# Minibinder against a Sphingobacteriaceae PH domain-containing protein

## The target

The target is a PH domain-containing protein from Sphingobacteriaceae, a family of bacteria. The sequence used here may be only one domain of it. The structures are all modelled, and each change in binding below is a prediction, not a measurement.

Target sequence: MRANLTREDFEEWLFAMSEKLEEFTNFFEQETSKKLSYSPQSIDDVEEWLLVKFSSTEEILKAEHQYTLDLVSRYIGETFRENLRGKWDIDLEHEKDIYYHLPVVVADKGSRPIAPYPLITASVNKRGGSYIGAVLNHALRGGN

## The site

The site combines a loop, a chain end and helical surfaces. The loop runs from Glu95 to Leu102, with Ile98, Tyr99 and Tyr100 at its centre. Beside it lie the first residues of the chain, Met1 to Ala3. The helices contribute Thr57, Glu58, Leu61 and Gln66 on one side, and Tyr117 to Tyr131 on the other. Greasy patches therefore sit close to charges of both signs: Glu95 and Asp97 are acidic, while Arg2, Lys96, Arg112 and Lys126 are basic.

The binder is a 76-residue minibinder with three helices. Helix 2 makes most of the contacts, helix 1 runs past the loop, and helix 3 touches the target mainly near its end. Each mutant below is compared with the working design, meaning the best one so far.

Starting design: MTEEEKRLEEAEENLRVAKLIIAQYKEMKKAGAPLPQPADEVAGVLEIKYSFYKELFPEEEFKSLKAQIKKIYEES

This is the structural model for those sequences.
Amino acid sequence: MRANLTREDFEEWLFAMSEKLEEFTNFFEQETSKKLSYSPQSIDDVEEWLLVKFSSTEEILKAEHQYTLDLVSRYIGETFRENLRGKWDIDLEHEKDIYYHLPVVVADKGSRPIAPYPLITASVNKRGGSYIGAVLNHALRGGN
Amino acid sequence: MTEEEKRLEEAEENLRVAKLIIAQYKEMKKAGAPLPQPADEVAGVLEIKYSFYKELFPEEEFKSLKAQIKKIYEES
């Protein structure tokens, strides 16, 4: 994935979503024997796997892992989108927005955008195992 | 323009934007304003943008930016 997606890049990225999601869920099932269901529990399973596979943010952000990082980002984001009844979006206009040029999921008026990429890096940095799940559960409770 | 020149321009723009994000983050903290995103996600975005172009950054910019990212993570 590129750091500075154009509108066309984003549309192509979205167009491939079904295929990439299926690729990741099949891979994950073969790797772990766990079937992913786009649920809070499946987020915890993916997070556990991330911490086993990647010892640091420096490791997961290596060029050799960019494809895997994209697949995981799609799965996590789609899980948020489905559970929050949101939509994928991107900001290409406001360079001071921290999510500028990053895919996000937007669910409700007033709720903050959810960017899967920094959720993954924050999870790998914190190494607690329940970071992403806590973010999803918080959003499900209305973002109190 | 060659692909290398284009990538260098992208790296320079991303460094400029990263500095703007850090400056805005610091001003909001100084003012006591609520952060629109958690600090560890701010650090994560900076790390992502940085990692795509780190081989093109001057060494001193690399050290300075990495230190600021680490500090933001520690504040989360």

## Helix 1 position 10 and the face of helix 2

The first mutant is E10L + E41Y. In the working design, Glu10 forms a salt bridge with the target's Arg2. Glu41 hydrogen-bonds to Tyr99, pairs with Arg112 and packs against Pro118 and Leu119. The double substitution is expected to reduce affinity, so the working design stays as it is. Leu10 now rests on Leu5 of the target, and Tyr41 lies against Tyr99, Pro118 and Leu119, but the binder sits differently and both salt bridges are gone. Swapping charged side chains for uncharged ones probably costs more here than the new packing returns, though the pair can't be separated.

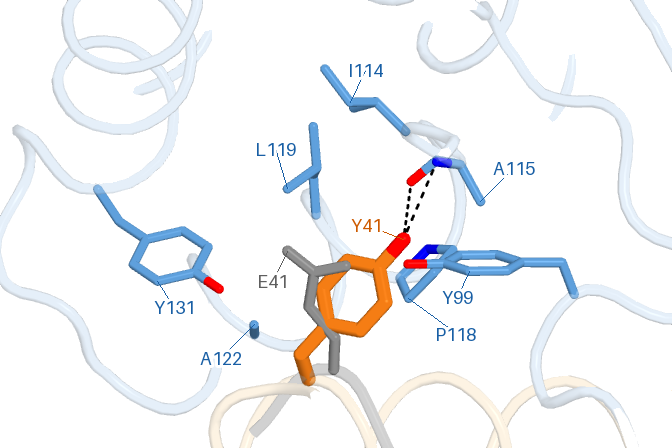
E41Y, with the old side chain in gray, the new one in orange and target residues including Tyr99, Pro118 and Leu119 in blue. The close-ups each come from a single predicted structure, whose polar contacts are dashed; the description keeps to bonds found in a majority of the models.

The next mutant, E10I + G44Y, removes the same Glu10 and fills position 44, where glycine only grazes the target's Pro118 and Thr121. The complex is predicted to be strongly destabilized, and the substitutions are dropped. Tyr44 does gain packing on Pro118, Thr121, Ala122 and Asn125, plus a hydrogen bond to Asn125. However, the binder shifts again, and Gln37 and Asp40 lose contacts. A likely reason is that a large ring has little room where there was no side chain, but Ile10 may share the blame.

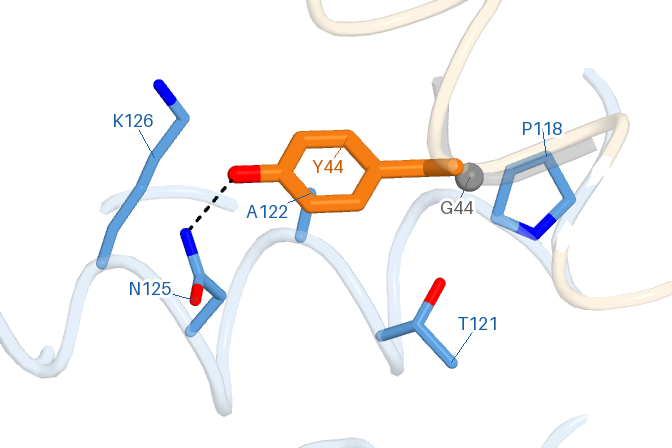
G44Y, drawn with the target's Pro118, Thr121, Ala122, Asn125 and Lys126.

## Helix 1 beside Lys96

L20Y changes a leucine that makes only slight contact with the target's Glu95. The modelled interaction gets stronger, and L20Y enters the working design. Tyr20 packs on Lys96, while Asp40 gives up its packing on Tyr131. The larger aromatic side chain probably covers the lysine in a way that leucine did not.

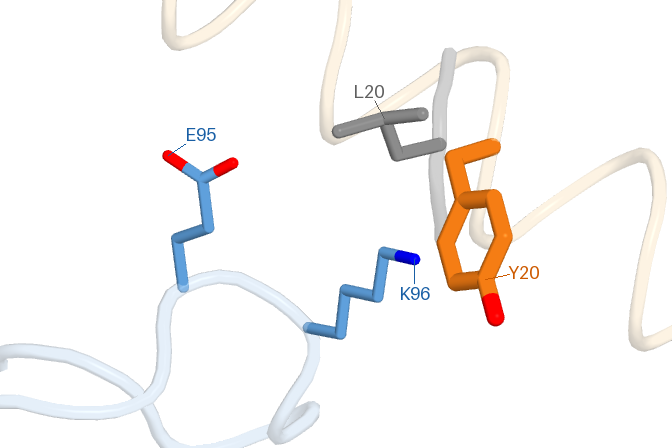
L20Y, drawn with the target's Glu95 and Lys96.

## The middle of helix 2

V45F enlarges a central residue: Val45 packs against the target's Ile98, Tyr99, Leu102 and Pro118. Predicted affinity decreases sharply, and valine stays. Phe45 keeps Ile98 and Leu102 but loses Tyr99 and Pro118, and Glu41 also comes away from Pro118. The simplest inference is that the ring is too big for this spot.

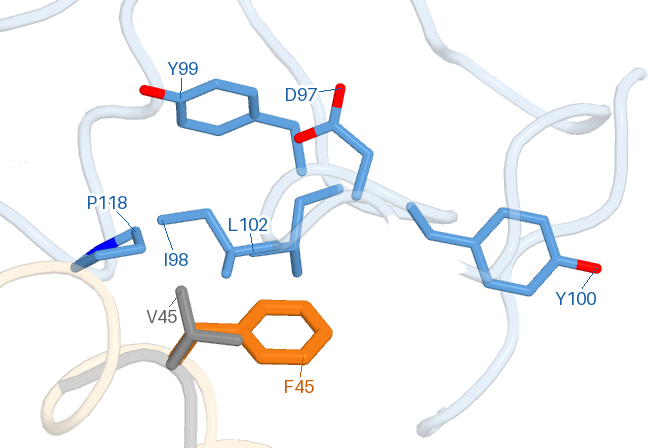
V45F, drawn with target residues including Ile98, Tyr99, Leu102 and Pro118.

V42A + V45Y trims one valine and enlarges the other. Val42 packs on the target's Ile98, and Val45 has the four contacts just described. This mutant is expected to reduce affinity too, and the working design is unchanged. Ala42 hardly reaches Ile98, and Tyr45, like Phe45, loses Tyr99 and Pro118. Size again seems the likely problem at 45, but the share due to Ala42 is unknown.

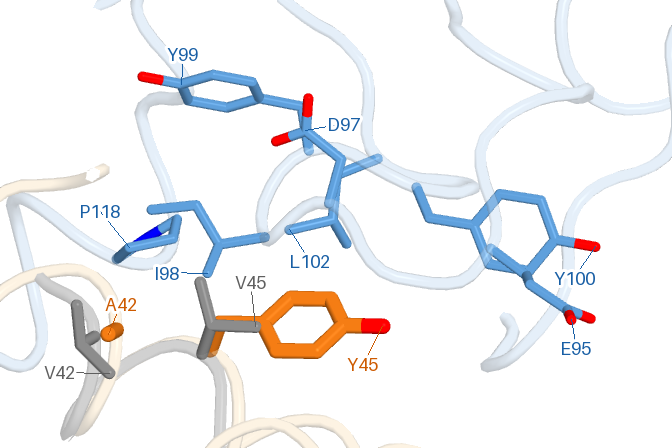
V45Y and V42A, drawn with target residues including Ile98, Tyr99, Leu102 and Pro118.

## Charges along the loop

E13K + K49R alters two charged positions. Glu13 sits near the target's Glu95, a like charge, and Lys49 makes only slight contact with Ile98 and Tyr100. The pair is predicted to stabilize the complex, and both substitutions are carried forward. Lys13 forms a salt bridge with Glu95 and packs on it, while Arg49 hydrogen-bonds to the backbone of Asp97. Replacing a repulsion with an attraction at 13 is a plausible cause, but Arg49 was not tested apart from it.

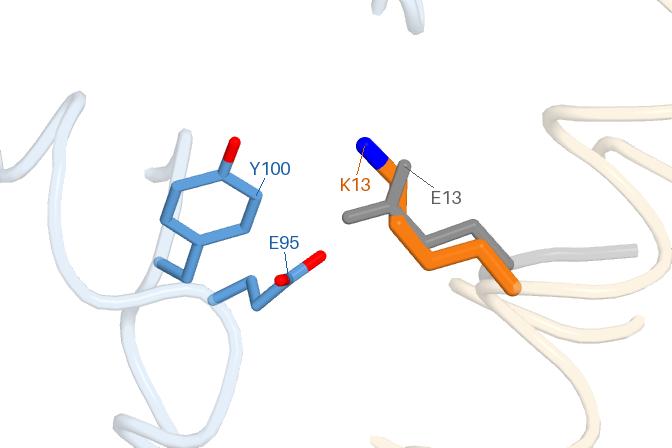
E13K, drawn with the target's Glu95 and Tyr100.

N14Q + E41D comes next. Asn14 has no steady contact with the target, while Glu41 hydrogen-bonds to Tyr99, pairs with Arg112 and packs on Pro118. Predicted affinity increases, and both substitutions join the working design. Gln14 still touches nothing steadily. Asp41 keeps the hydrogen bond to Tyr99 and packs on Tyr99 and Pro118, but no longer pairs with Arg112. The shorter acid may suit the spot better, though the contacts give no clear reason and the two changes came together.

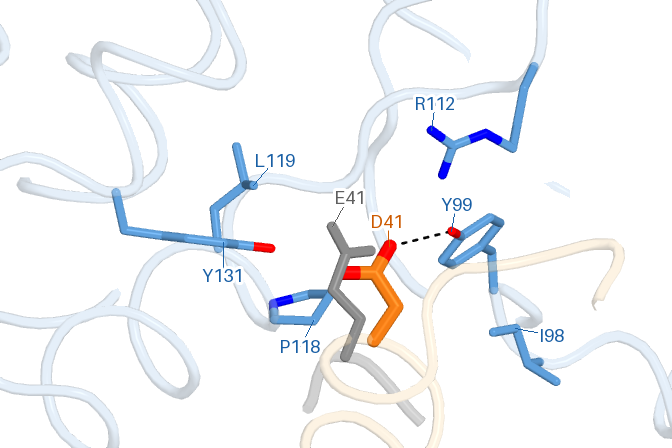
E41D, drawn with target residues including Tyr99, Arg112 and Pro118.

## Helix 3, the loop and position 45

F62L + Q68V changes two helix 3 residues, neither of which has a steady contact with the target. The predicted affinity is essentially unchanged, and the substitutions are not kept. The new side chains don't reach the target either, which fits the flat result.

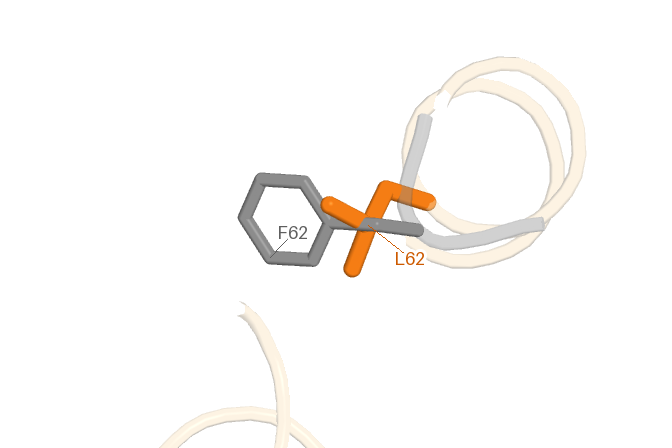
F62L, with no target residue close enough to be drawn.

V45F is then tried alone in the updated working design, where Val45 packs on the target's Ile98, Tyr99 and Pro118. The modelled interaction gets much weaker, and valine is retained. Phe45 holds only Ile98, and Arg49 loses its hydrogen bond to the Asp97 backbone. New contacts from Asp40 to Tyr131, and from Tyr73 to Thr121 and Ala122, don't make up for this. Excess size remains the likely explanation.

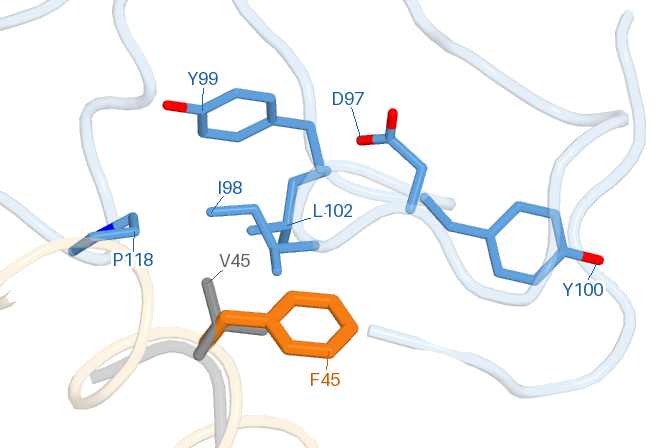
V45F, drawn with target residues including Asp97, Ile98, Tyr99 and Pro118.

Q37V + V45F adds a change in the loop before helix 2, where Gln37 packs on the target's Ile98 and Tyr99. Val45 has the same contacts as before. The complex is predicted to be strongly destabilized, and nothing is carried forward. Val37 keeps both of Gln37's contacts, whereas Phe45 again retains only Ile98. That points towards position 45, although this mutant alone doesn't prove it.

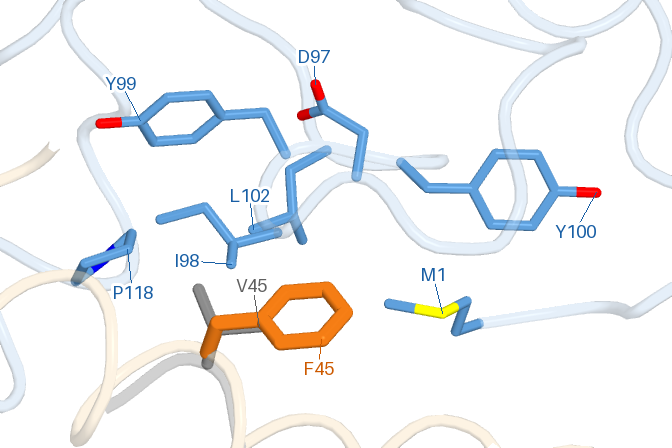
V45F in the Q37V + V45F mutant, drawn with target residues including Met1, Ile98, Tyr99 and Pro118.

## Position 41 and its neighbours

D41V replaces the acid that hydrogen-bonds to the target's Tyr99 and packs on Tyr99 and Pro118. It is expected to reduce affinity, and Asp41 stays. Val41 preserves the packing but can't make the hydrogen bond. Arg49 also loses its bond to the Asp97 backbone, while Arg16 gains a salt bridge with Glu95. The lost polar contact with Tyr99 is a reasonable suspect.

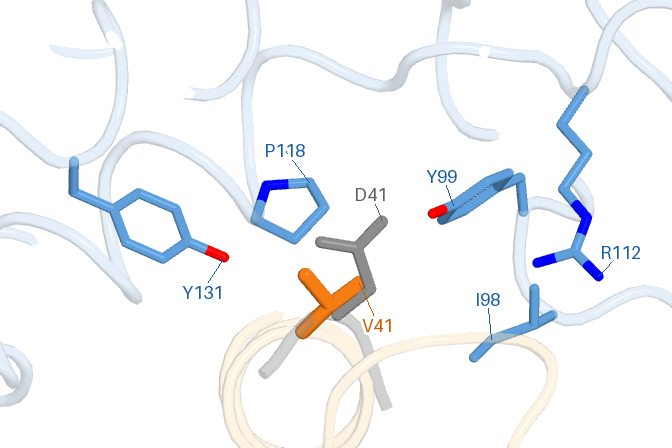
D41V, drawn with target residues including Ile98, Tyr99, Arg112 and Pro118.

V45F + Q68V pairs the ring at 45 with a helix 3 change. Val45 packs on the target's Ile98, Tyr99 and Pro118, and Gln68 has no steady contact. Predicted affinity decreases, and the working design stands. Phe45 is left with Ile98 alone and Val68 still touches nothing, so the poor fit of the ring is the likelier cause.

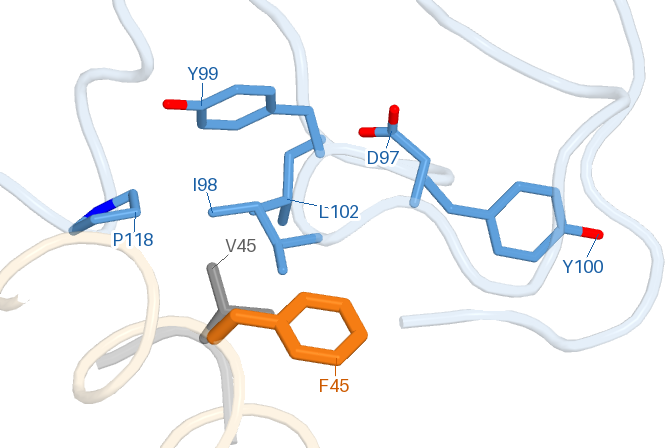
V45F in the V45F + Q68V mutant, drawn with target residues including Ile98, Tyr99 and Pro118.

D41E + L56H restores the longer acid at 41 and alters Leu56, which has no steady contact with the target. Asp41 starts with its hydrogen bond to Tyr99 and its packing on Tyr99 and Pro118. The modelled interaction gets weaker, and neither substitution is kept. Glu41 keeps the hydrogen bond and regains the salt bridge with Arg112, while His56 touches nothing. The contacts don't explain the loss, and the two changes can't be told apart.

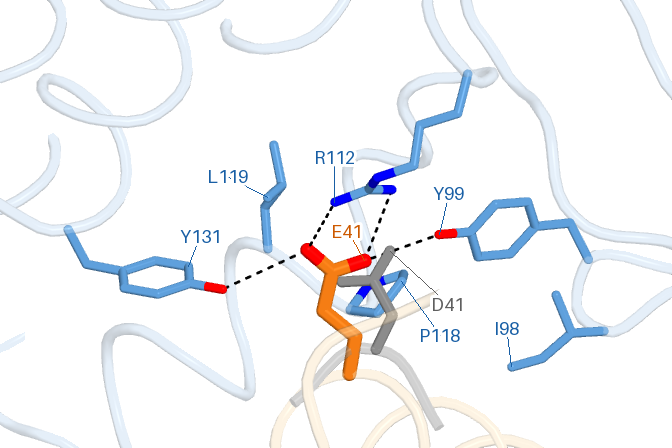
D41E, drawn with target residues including Tyr99, Arg112 and Pro118.

## The loop before helix 2, and helix 1 again

Q37V now stands alone, replacing a glutamine that packs on the target's Ile98 and Tyr99. Predicted affinity barely moves, and glutamine remains. Val37 packs on the same two residues, so the polar end of glutamine probably adds little.

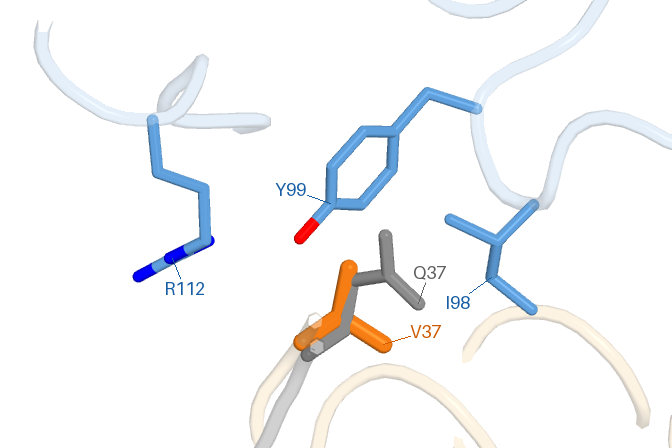
Q37V, drawn with the target's Ile98, Tyr99 and Arg112.

Y20N removes the tyrosine that packs on the target's Lys96. The substitution is predicted to destabilize the complex, and Tyr20 stays. Asn20 hardly reaches Lys96. A small polar side chain probably offers too little surface here.

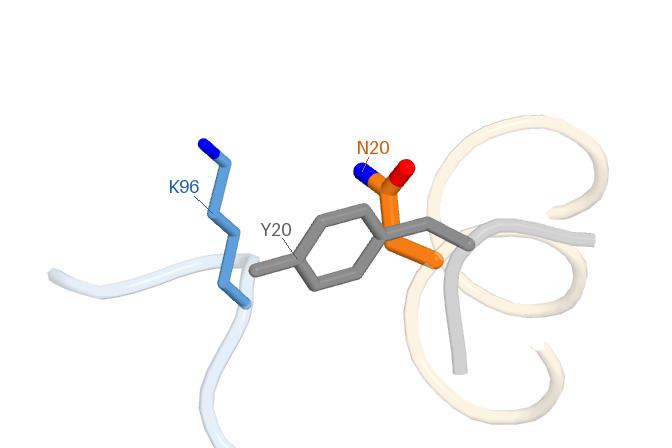
Y20N, drawn with the target's Lys96.

## Position 45 with helix 3

V45F + F62L combines the ring at 45 with a change at Phe62, which has no steady contact with the target. Val45 still packs on Ile98, Tyr99 and Pro118. Predicted affinity falls steeply, and the working design is unchanged. Phe45 keeps only Ile98, Leu62 touches nothing, and Lys13 loses its packing on Glu95. Crowding at 45 fits this result as well.

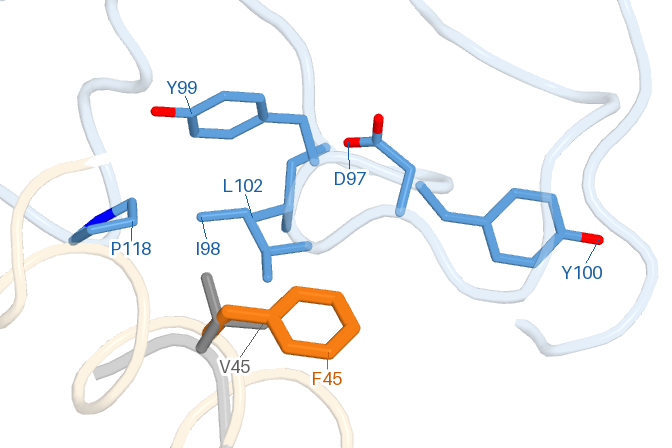
V45F in the V45F + F62L mutant, drawn with target residues including Ile98, Tyr99 and Pro118.

V45F + S64L tests the same ring beside Ser64, another helix 3 residue without a steady target contact. Val45's three contacts are as before. The mutant is expected to reduce affinity greatly, and it is set aside. Phe45 again holds on to Ile98 only, and Leu64 makes no steady contact. The ring's size is the likely cause, though S64L was never tried without it.

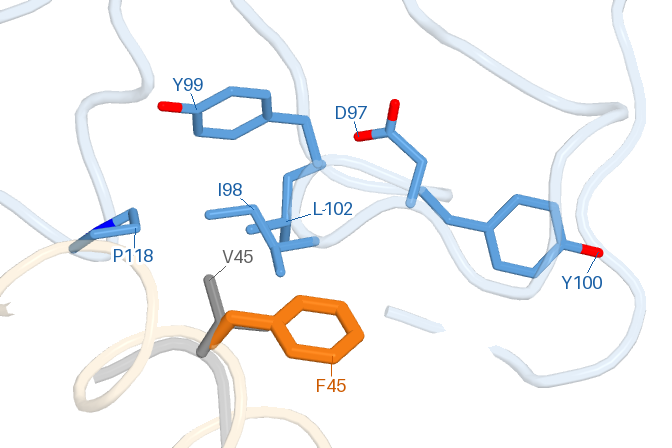
V45F in the V45F + S64L mutant, drawn with target residues including Ile98, Tyr99 and Pro118.

## The best design

The best design carries E13K, N14Q, L20Y, E41D and K49R. Its predicted affinity is far higher than the starting design's, and the model is confident of the interface.

Final design: MTEEEKRLEEAEKQLRVAKYIIAQYKEMKKAGAPLPQPADDVAGVLEIRYSFYKELFPEEEFKSLKAQIKKIYEES

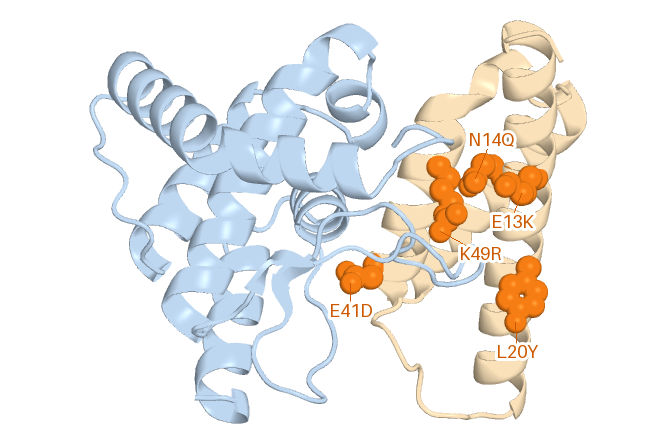
The whole final complex, with the target in pale blue, the binder in pale orange and the side chains that differ from the start as orange spheres.

## What this target wants from a binder

The predictions favor a compact greasy residue at the centre of helix 2. Valine at 45 reaches the target's Ile98, Tyr99 and Pro118 together, whereas phenylalanine loses the last two and scores poorly in every combination tried. Tyrosine there fares badly too, though only alongside V42A.

At 41, an acid that hydrogen-bonds to Tyr99 is favored. Valine is predicted to be worse on its own, and tyrosine is worse alongside E10L. Aspartate looks better than glutamate, but both comparisons include a second change. The salt bridge with Arg112 does not appear essential.

On helix 1, position 20 favors a large aromatic side chain against Lys96, with leucine and asparagine both predicted to be weaker. A positive charge at 13 suits Glu95, and arginine at 49 can reach the loop's backbone, but these two arrived together, so their separate worth is open.

Position 37 tolerates glutamine or valine. Changes at 62 and 68, away from the target, offer little. It seems wise to avoid large rings at 45, and to be wary of filling position 44 or removing the acid at 10, since those changes were only tried in weaker pairs.